Biochemist: The target is staphylococcal immunodominant antigen B: MKKFAKAMVVGGITLGTVLGFNVTEHNGVSNEAHAQTQTSQGYHYHYQGYTKSGGEFVLNHTFYKALKAGNVTFNGIKVNDQYQNGTSTTTKYDQTFNQVKGNTAAMIDFKVAPKKVSLEQVKDVYGDHYQYQQPLSKKQADKTEGLYGYTVGKGHITFHVTDGYVDHVTVS

The starting design is a 67-residue minibinder: MKKLSFSEKIQFLDTVKYSFKSLDDVPPPEEFEEVYREFKKGKSEELEKKFEKLLKKVEKIIREKLQ

Modelled complex:
Amino acid sequence: MKKFAKAMVVGGITLGTVLGFNVTEHNGVSNEAHAQTQTSQGYHYHYQGYTKSGGEFVLNHTFYKALKAGNVTFNGIKVNDQYQNGTSTTTKYDQTFNQVKGNTAAMIDFKVAPKKVSLEQVKDVYGDHYQYQQPLSKKQADKTEGLYGYTVGKGHITFHVTDGYVDHVTVS
Amino acid sequence: MKKLSFSEKIQFLDTVKYSFKSLDDVPPPEEFEEVYREFKKGKSEELEKKFEKLLKKVEKIIREKLQ
């Protein structure tokens, strides 16, 4: 019997974790990592500049900890899905920020350099508890292609993977 | 249908956007661009209902294509 999460692709297969209705069965408060509240001094990461010629910073231990704490800033804009009160989209350098208000945004979308960040490196840093989405056009998953989403404490990051390498990243 | 989290909505919309560009003759639902634009701007009346309609249409297309 196929899981409900698979219903939409093969008679009900989910779009991976997007329909998390059945797969998680949780009420969506599965973000328990956010309970780390005594770390008011939490880690911070301030990225500056363009991303399409690089991208290795997403593998950096300090970036990971800052993401976990909800304290990542890109070119002066702090990004976390707690900042869902903005109403505009803006581009700074080669990054697109959404739901922007002042110096906060709910999400950022950016390209990275080809073949700089491999899926294996992502798994080494972020672990094996990802939410995978295969391309909708495929009947069978090729795990070297697709979206790998991670919840990391207060932060979320999705890696867009083609041929085993990240070409695009979303942070929220 | 249960309400998707913000990150789950992002992942769904990104999946639709990037997956359908690999399909030669199957366009995404016409509602996709409106929902995606409104989601990125963070404000729209009845966005949740529009999202649910989009999700059902995407499911139908996938079922028909993969059946």
């Amino acid at each position: 019997m196929k899981k409900f999460a698979k219903a939409m692709v093969v008679g009900g297969i989910t779009l991976g974790t997007v329909l998390g209705f059945n797969v998680t069965e949780h009420n969506g408060v599965s973000n328990e990592a956010h309970a780390q509240t005594q770390t008011s001094q939490g880690y911070h990461y301030h990225y500056q500049g363009y991303t399409k010629s690089g991208g290795e910073f997403v593998l950096n231990h300090t970036f990971y900890k800052a993401l976990k704490a909800g304290n990542v800033t890109f070119n002066g804009i702090k990004v976390n899905d707690q900042y869902q009160n903005g109403t505009s989209t803006t581009t700074k350098y080669d990054q697109t920020f959404n739901q922007v208000k002042g110096n906060t945004a709910a999400m950022i979308d950016f390209k990275v350099a080809p073949k700089k960040v491999s899926l294996e490196q992502v798994k080494d840093v972020y672990g094996d508890h990802y939410q995978y989405q295969q391309p909708l056009s495929k009947k069978q998953a090729d795990k070297t292609e697709g979206l790998y989403g991670y919840t990391v404490g207060k932060g979320h990051i999705t890696f867009h993977v083609t041929d085993g390498y990240v070409d695009h990243v979303t942070v929220s | 249908m249960k309400k998707l989290s913000f990150s789950e909505k992002i992942q769904f919309l990104d999946t639709v956007k990037y997956s359908f560009k690999s399909l030669d003759d199957v366009p995404p639902p016409e509602e996709f661009e409106e929902v995606y634009r409104e989601f990125k701007k963070g404000k729209s009346e009845e966005l949740e209902k529009k999202f649910e309609k989009l999700l059902k249409k995407v499911e139908k297309i996938i079922r028909e294509k993969l059946q």

Where does it sit?

Structural biologist: Its first helix lies across the target's strands, from Met107 toward His160 and the loop carrying Leu136. Its second helix meets target Gln99 through backbone hydrogen bonds. All structures and binding outcomes here are computed predictions, not measurements. Each round changes the template, meaning the best binder so far.

Biochemist: In round one, binder Tyr18 rests on target His160, and Ser19 hydrogen-bonds to the backbone of target Leu136. Does Tyr18→Glu + Ser19→Ala reduce affinity?

Structural biologist: Yes, predicted affinity falls sharply, and no reliable pose emerges. This starting interface may be unable to spare the ring and the hydroxyl together.

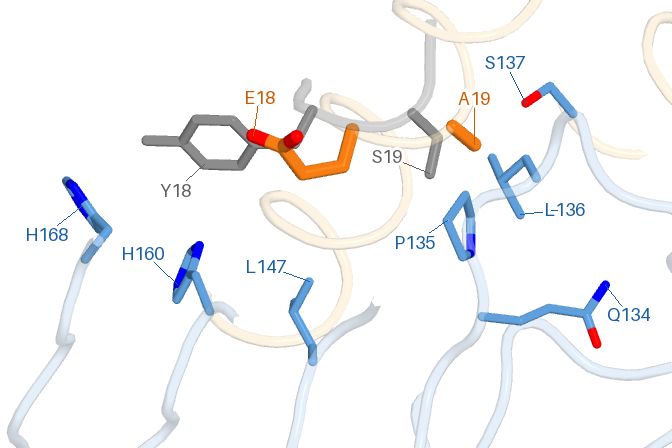
Tyr18→Glu + Ser19→Ala is overlaid on the earlier pose near target Leu136 and His160, with old side chains gray, new ones orange and target residues blue. Each close-up shows one of several predicted models, with close polar atoms joined by dashes; the text goes by what most predictions agree on, which may be fewer bonds.

Biochemist: Round two is Phe12→Tyr + Ser19→Ala + Leu23→Lys, at residues touching target Val18, Leu136 and Ser137, respectively. Helpful, harmful or neutral?

Structural biologist: Very harmful, by prediction. The binder cannot be placed with confidence, so no contacts identify a culprit.

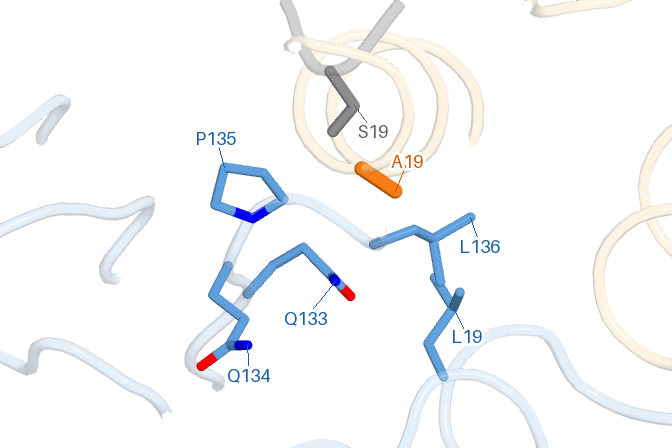
Ser19→Ala is shown beside target Pro135 and Leu136.

Biochemist: Round three is Leu4→Phe + Ser19→Pro + Phe39→Thr. The originals meet target Val18, Leu136 and Gln99. Which way does binding move?

Structural biologist: Steeply downward in the prediction, with no dependable pose. Proline lacks a backbone amide hydrogen and may distort the first helix, though it isn't tested alone.

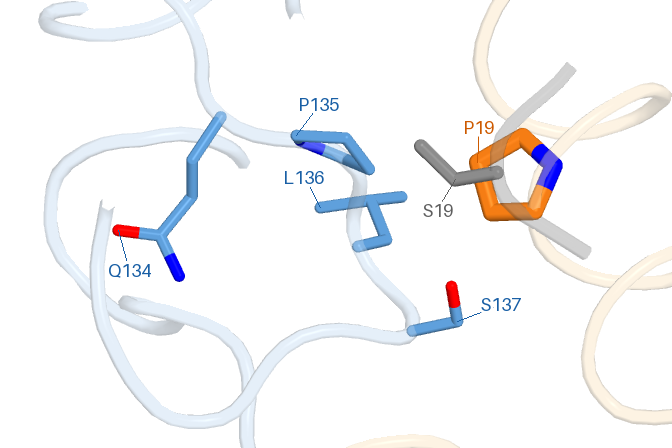
Ser19→Pro is shown near target Leu136 and Ser137.

Biochemist: What is expected from round four, Glu8→Phe + Ile10→Pro + Leu23→Ala + Leu66→Phe? Glu8 grazes target Thr17, and the others contact target Met107, Ser137 and Lys139.

Structural biologist: Binding is likely much impaired, and the placement is uncertain. A proline within the main contact helix is a plausible cause.

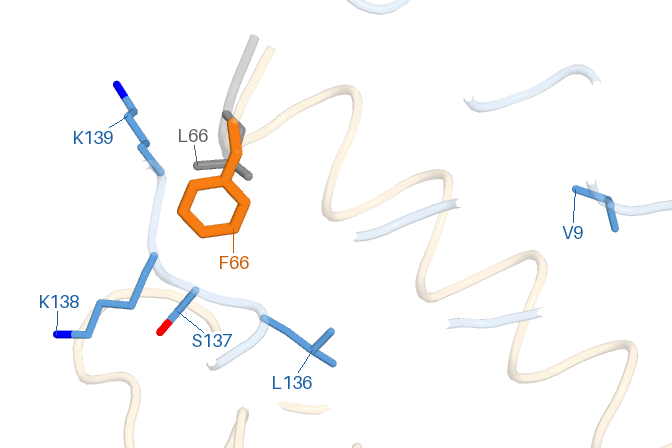
Leu66→Phe is shown near target Lys138 and Lys139.

Biochemist: Round five is Glu8→Leu + Lys40→Tyr + Ile62→Phe. Besides Glu8's light contact, Lys40 touches target Asn98 and pairs backbones with Gln99, while Ile62 meets target Met8, Leu15 and Leu136. Does affinity drop?

Structural biologist: Yes, predicted affinity drops greatly. The larger rings might crowd the interface, but without a trustworthy pose that is a guess.

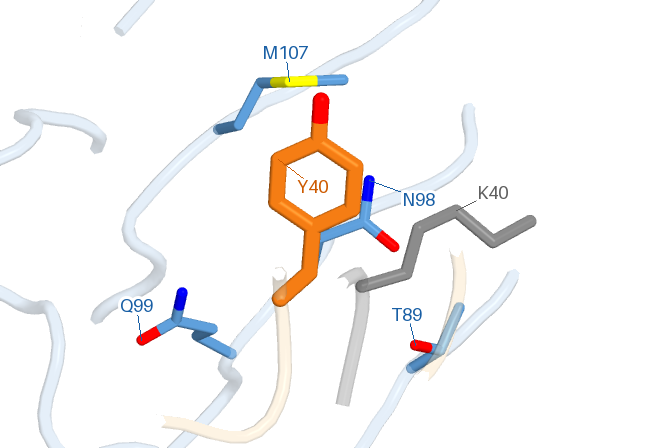
Lys40→Tyr is shown beside target Asn98 and Gln99.

Biochemist: Rate round six, Ser7→Tyr + Tyr18→Glu + Arg37→Glu. Ser7 touches target His156, Tyr18 touches target His160, and Arg37 has no lasting contact.

Structural biologist: It helps predicted binding and becomes the template. Tyr7 hydrogen-bonds to target Gln131 and lies against Gly149 and His156. Glu18 only brushes the target, and Glu37 stays clear. The pose shifts, and binder Gln11 moves its hydrogen bond from target Gln131 to Thr158. Tyrosine's longer reach may explain the gain, although three changes share it.

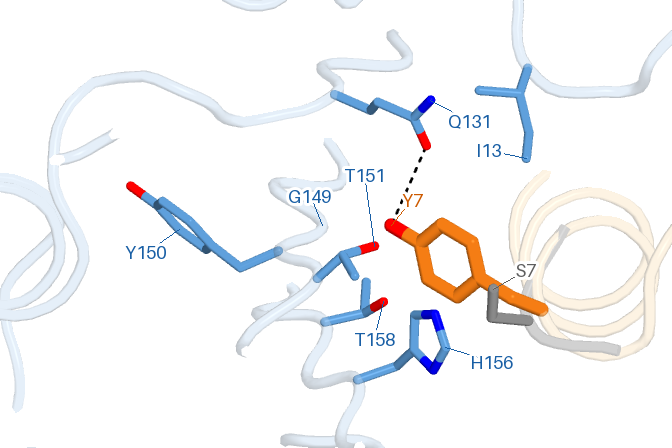
Ser7→Tyr is shown with target Gln131, Gly149 and His156.

Biochemist: Round seven is Phe6→Tyr + Gly42→Asn + Arg63→Gln + Leu66→Phe. Phe6 nestles among target residues including Ala106, Met107 and Ser172. Gly42 skims target Gly86 and Gln99, Arg63 is free, and Leu66 meets target Ser137. Where does binding go?

Structural biologist: Far downward, as modelled, leaving no credible pose. The site around Phe6 may not accommodate a hydroxyl, but the other changes could be responsible.

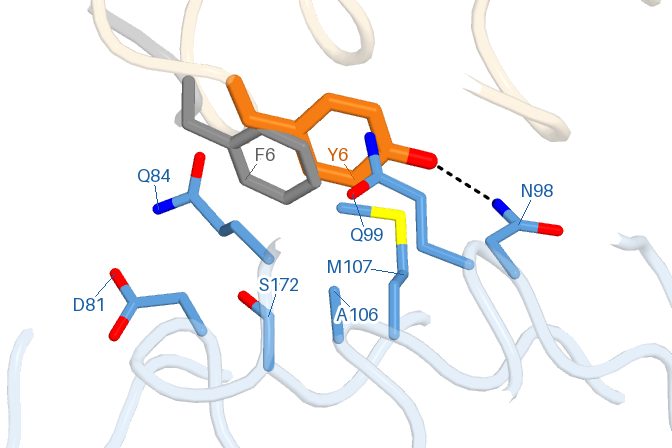
Phe6→Tyr is shown among target Asp81, Gln84, Ala106 and Met107.

Biochemist: Round eight is Gln11→Trp + Thr15→Ser. Gln11 hydrogen-bonds to target Thr158, and Thr15 touches target Gln133 and Leu136. What is the expected outcome?

Structural biologist: Likely much improved binding, so this is the new template. Trp11 spreads over target Gln131, Tyr132, Gln133, Leu147, Gly149 and Thr158, while Ser15 keeps the Gln133 contact. The pose shifts, bringing binder Glu18 against target Pro135 and Gly146. A broad ring probably suits the space over Gly149, which has no side chain, though serine may contribute too.

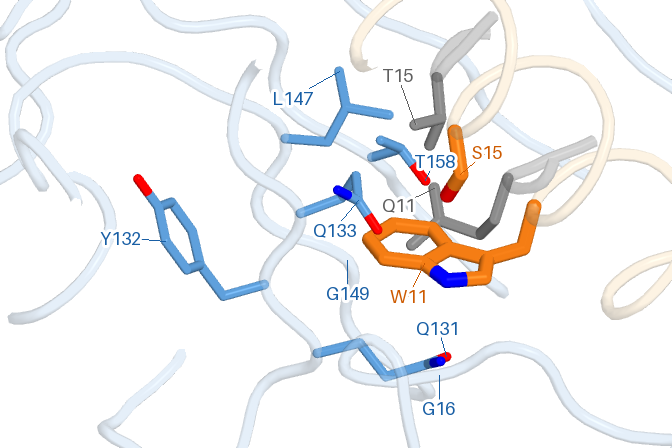
Gln11→Trp + Thr15→Ser is shown against target Gln133, Leu147, Gly149 and Thr158.

Biochemist: Round nine is Phe12→Leu + Glu18→Phe + Leu55→Tyr + Glu59→His. Glu18 sits by target Pro135 and the like-charged Glu145, Leu55 touches target Leu15, and the other two lack steady contacts. Does affinity suffer?

Structural biologist: Yes, computed affinity decreases. Phe18 reaches target His160 and Val161, and Tyr55 meets target Leu19 and Phe21. However, the pose shifts, and binder Ser19 trades its hydrogen bonds for others. That rearrangement may outweigh removing the charge repulsion.

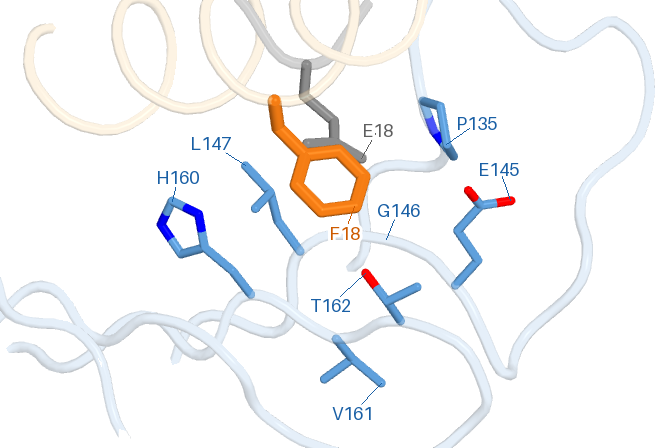
Glu18→Phe is shown near target Pro135, Glu145 and His160.

Biochemist: How does round ten rate, Val16→Thr + Glu18→Gln + Lys21→Asn + Leu66→Asp? Glu18 and Lys21 both touch target Pro135, and Lys21 forms a salt bridge with target Glu145. Val16 is free, and Leu66 grazes target Leu136.

Structural biologist: It hurts predicted binding. Gln18 retains only target Leu147, and Asn21 loses contact. Thr16 brushes target Met8, while Asp66 meets target Lys2 and Phe4. Losing the salt bridge and nearby packing is a reasonable explanation.

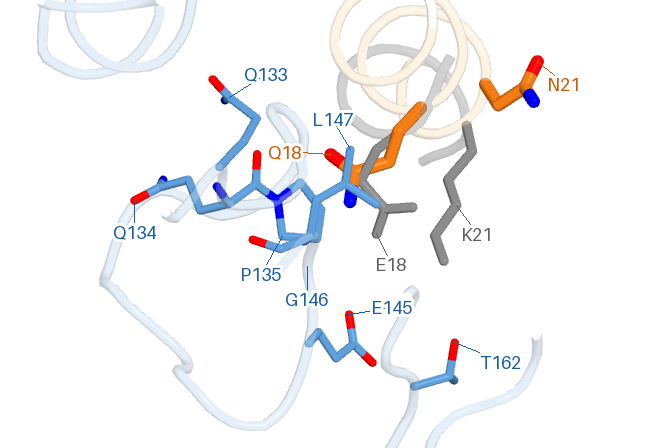
Glu18→Gln + Lys21→Asn is shown near target Pro135, Glu145 and Leu147.

Biochemist: Round eleven is Ser19→Asn + Phe39→Ile. Ser19 hydrogen-bonds to target Gln133 and pairs backbones with Leu136, and Phe39's backbone bonds to target Gln99. In which direction is binding pushed?

Structural biologist: Strongly downward, by prediction. In a shifted pose, Asn19 keeps the Gln133 bond but loses the backbone pairing, and Ile39 hardly reaches Gln99. Those backbone bonds may hold the binder in register.

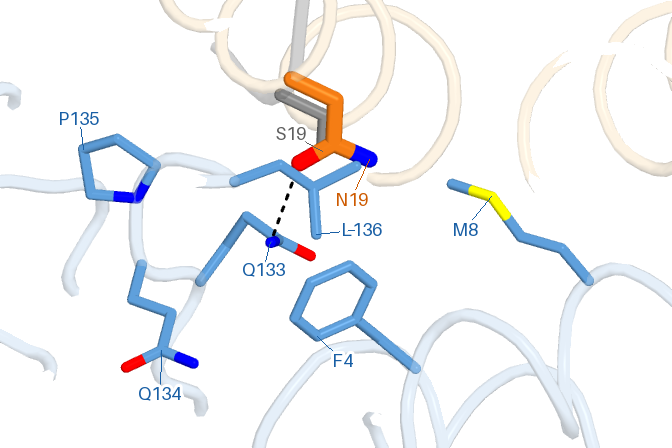
Ser19→Asn is shown with target Gln133 and Leu136.

Biochemist: Round twelve is Asp14→Met + Ser19→Ala + Leu55→Val + Lys65→Tyr. Asp14 skims target Leu147, His160 and Thr170, and Ser19 has the bonds just described. Leu55 touches target Leu15, and Lys65 is free. What is expected?

Structural biologist: Likely improved binding, and it becomes the template. Met14 rests on target Thr158 and Thr170, and Tyr65 on target Ser137 and Lys138. Ala19 gives up the Gln133 bond but preserves the backbone pairing, while Val55 loses contact. Methionine may suit the threonines' methyl groups better than aspartate does, though no change is isolated.

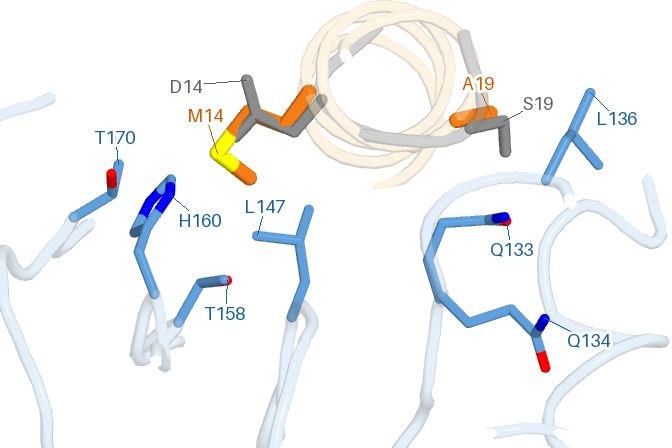
Asp14→Met + Ser19→Ala is shown with target Leu136, Thr158 and Thr170.

Biochemist: Does round thirteen, Phe12→Tyr + Tyr65→Asn, lower affinity? Phe12 now touches target Leu15, and Tyr65 has those loop contacts.

Structural biologist: Yes, modelled affinity declines. The pose shifts, Tyr12 meets target Ile13 and Val18, Asn65 makes no steady contact, and binder Lys40 loses its backbone pairing with target Gln99. Either lost loop packing or a hydroxyl among nonpolar residues could be the cost.

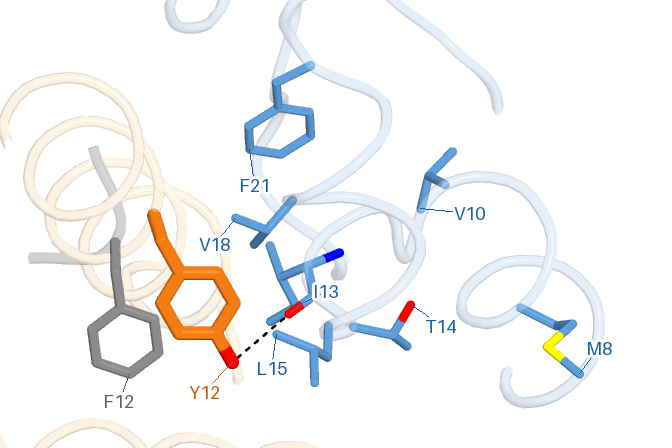
Phe12→Tyr is shown near target Ile13, Leu15 and Val18.

Biochemist: Round fourteen is Met14→Phe + Gly42→Ser + Val55→Tyr. Met14 lies on the target's threonines, Gly42 grazes target Gly86 and Gln99, and Val55 is free. Does it help or hurt?

Structural biologist: It is predicted to hurt. Phe14 keeps target Thr170 but exchanges Thr158 for Met107 and His160, while Ser42 and Tyr55 make only glancing contacts. A rigid ring may fit here less well than a flexible chain.

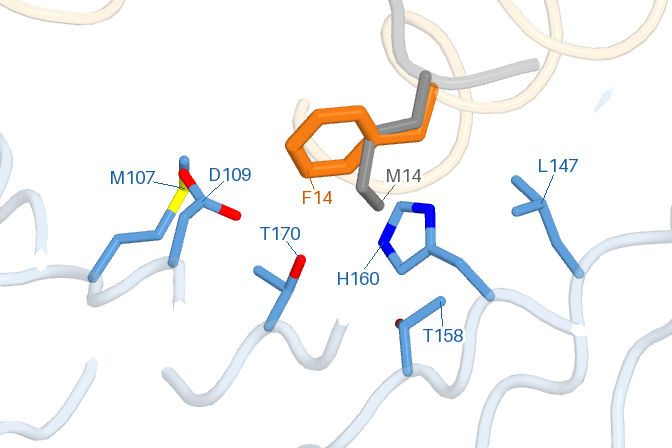
Met14→Phe is shown among target Met107, Thr158, His160 and Thr170.

Biochemist: Round fifteen is Ser22→Asp + Phe39→Leu + Arg63→Lys. Ser22 brushes target Pro135, Phe39 bonds to target Gln99, and Arg63 is free. Which way does binding go?

Structural biologist: Predicted binding stays about level, and the template stands. Leu39 keeps the backbone bond, suggesting that the ring is dispensable. Asp22 approaches the like-charged target Glu145 without an evident net penalty.

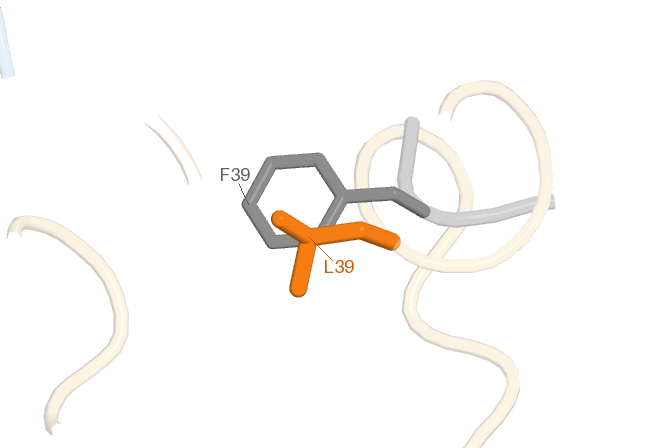
Phe39→Leu is shown with no target residue close enough to draw.

Biochemist: What is expected of round sixteen, Ser15→Glu + Ala19→Tyr + Val55→Leu + Leu66→Gln? Ser15 touches target Gln133, Ala19 pairs with target Leu136, and the others lack steady contacts.

Structural biologist: Binding is likely greatly impaired. Glu15 and Tyr19 keep the same neighbours, Leu55 meets target Val9, and Gln66 stays free, but the pose shifts and the Leu136 backbone pairing disappears. Bulk at binder positions 15 and 19 probably displaces the helix.

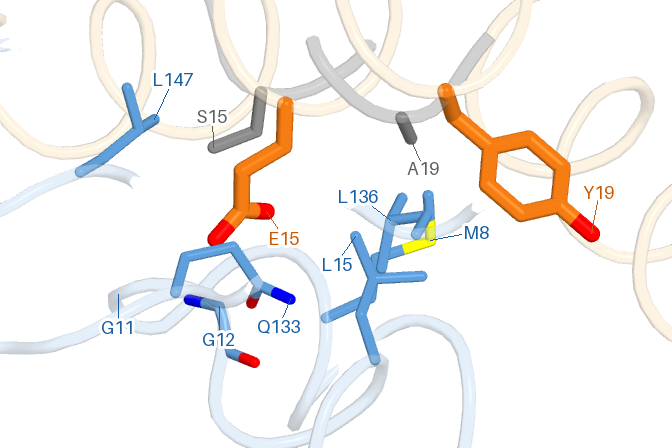
Ser15→Glu + Ala19→Tyr is shown near target Gln133 and Leu136.

Biochemist: Which design is best overall?

Structural biologist: The round twelve template, which also carries the changes from rounds six and eight, is predicted to bind far better than the start: MKKLSFYEKIWFLMSVKEAFKSLDDVPPPEEFEEVYEEFKKGKSEELEKKFEKLVKKVEKIIREYLQ

It includes Tyr18→Glu + Ser19→Ala, the pair that fares so badly in round one, so their effect appears to depend on the surrounding interface.

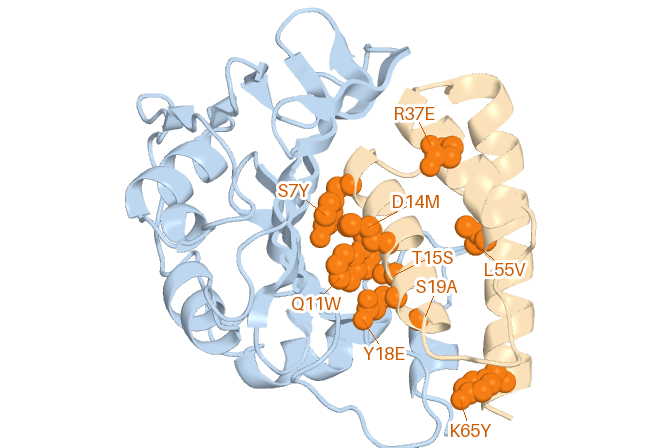
The final complex shows the target in pale blue and the binder in pale orange, with side chains that differ from the start as orange spheres.

Biochemist: So what does this target want from a binder?

Structural biologist: The predictions favor a first helix that lays large side chains on the target's strands: Phe6 and Ile10 on Met107, Tyr7 hydrogen-bonding to Gln131, Trp11 over Leu147 and Gly149, and flexible Met14 on Thr158 and Thr170. They favor small residues at binder positions 15 and 19, a positive Lys21 facing target Glu145, and aromatic Tyr65 by target Ser137. Backbone bonds to target Leu136 and Gln99 appear worth preserving, with phenylalanine or leucine serving at binder position 39.

They disfavor designs with proline in the first helix, bulk at position 19 or a ring at position 14. Because the changes come in groups, each of these preferences remains an inference.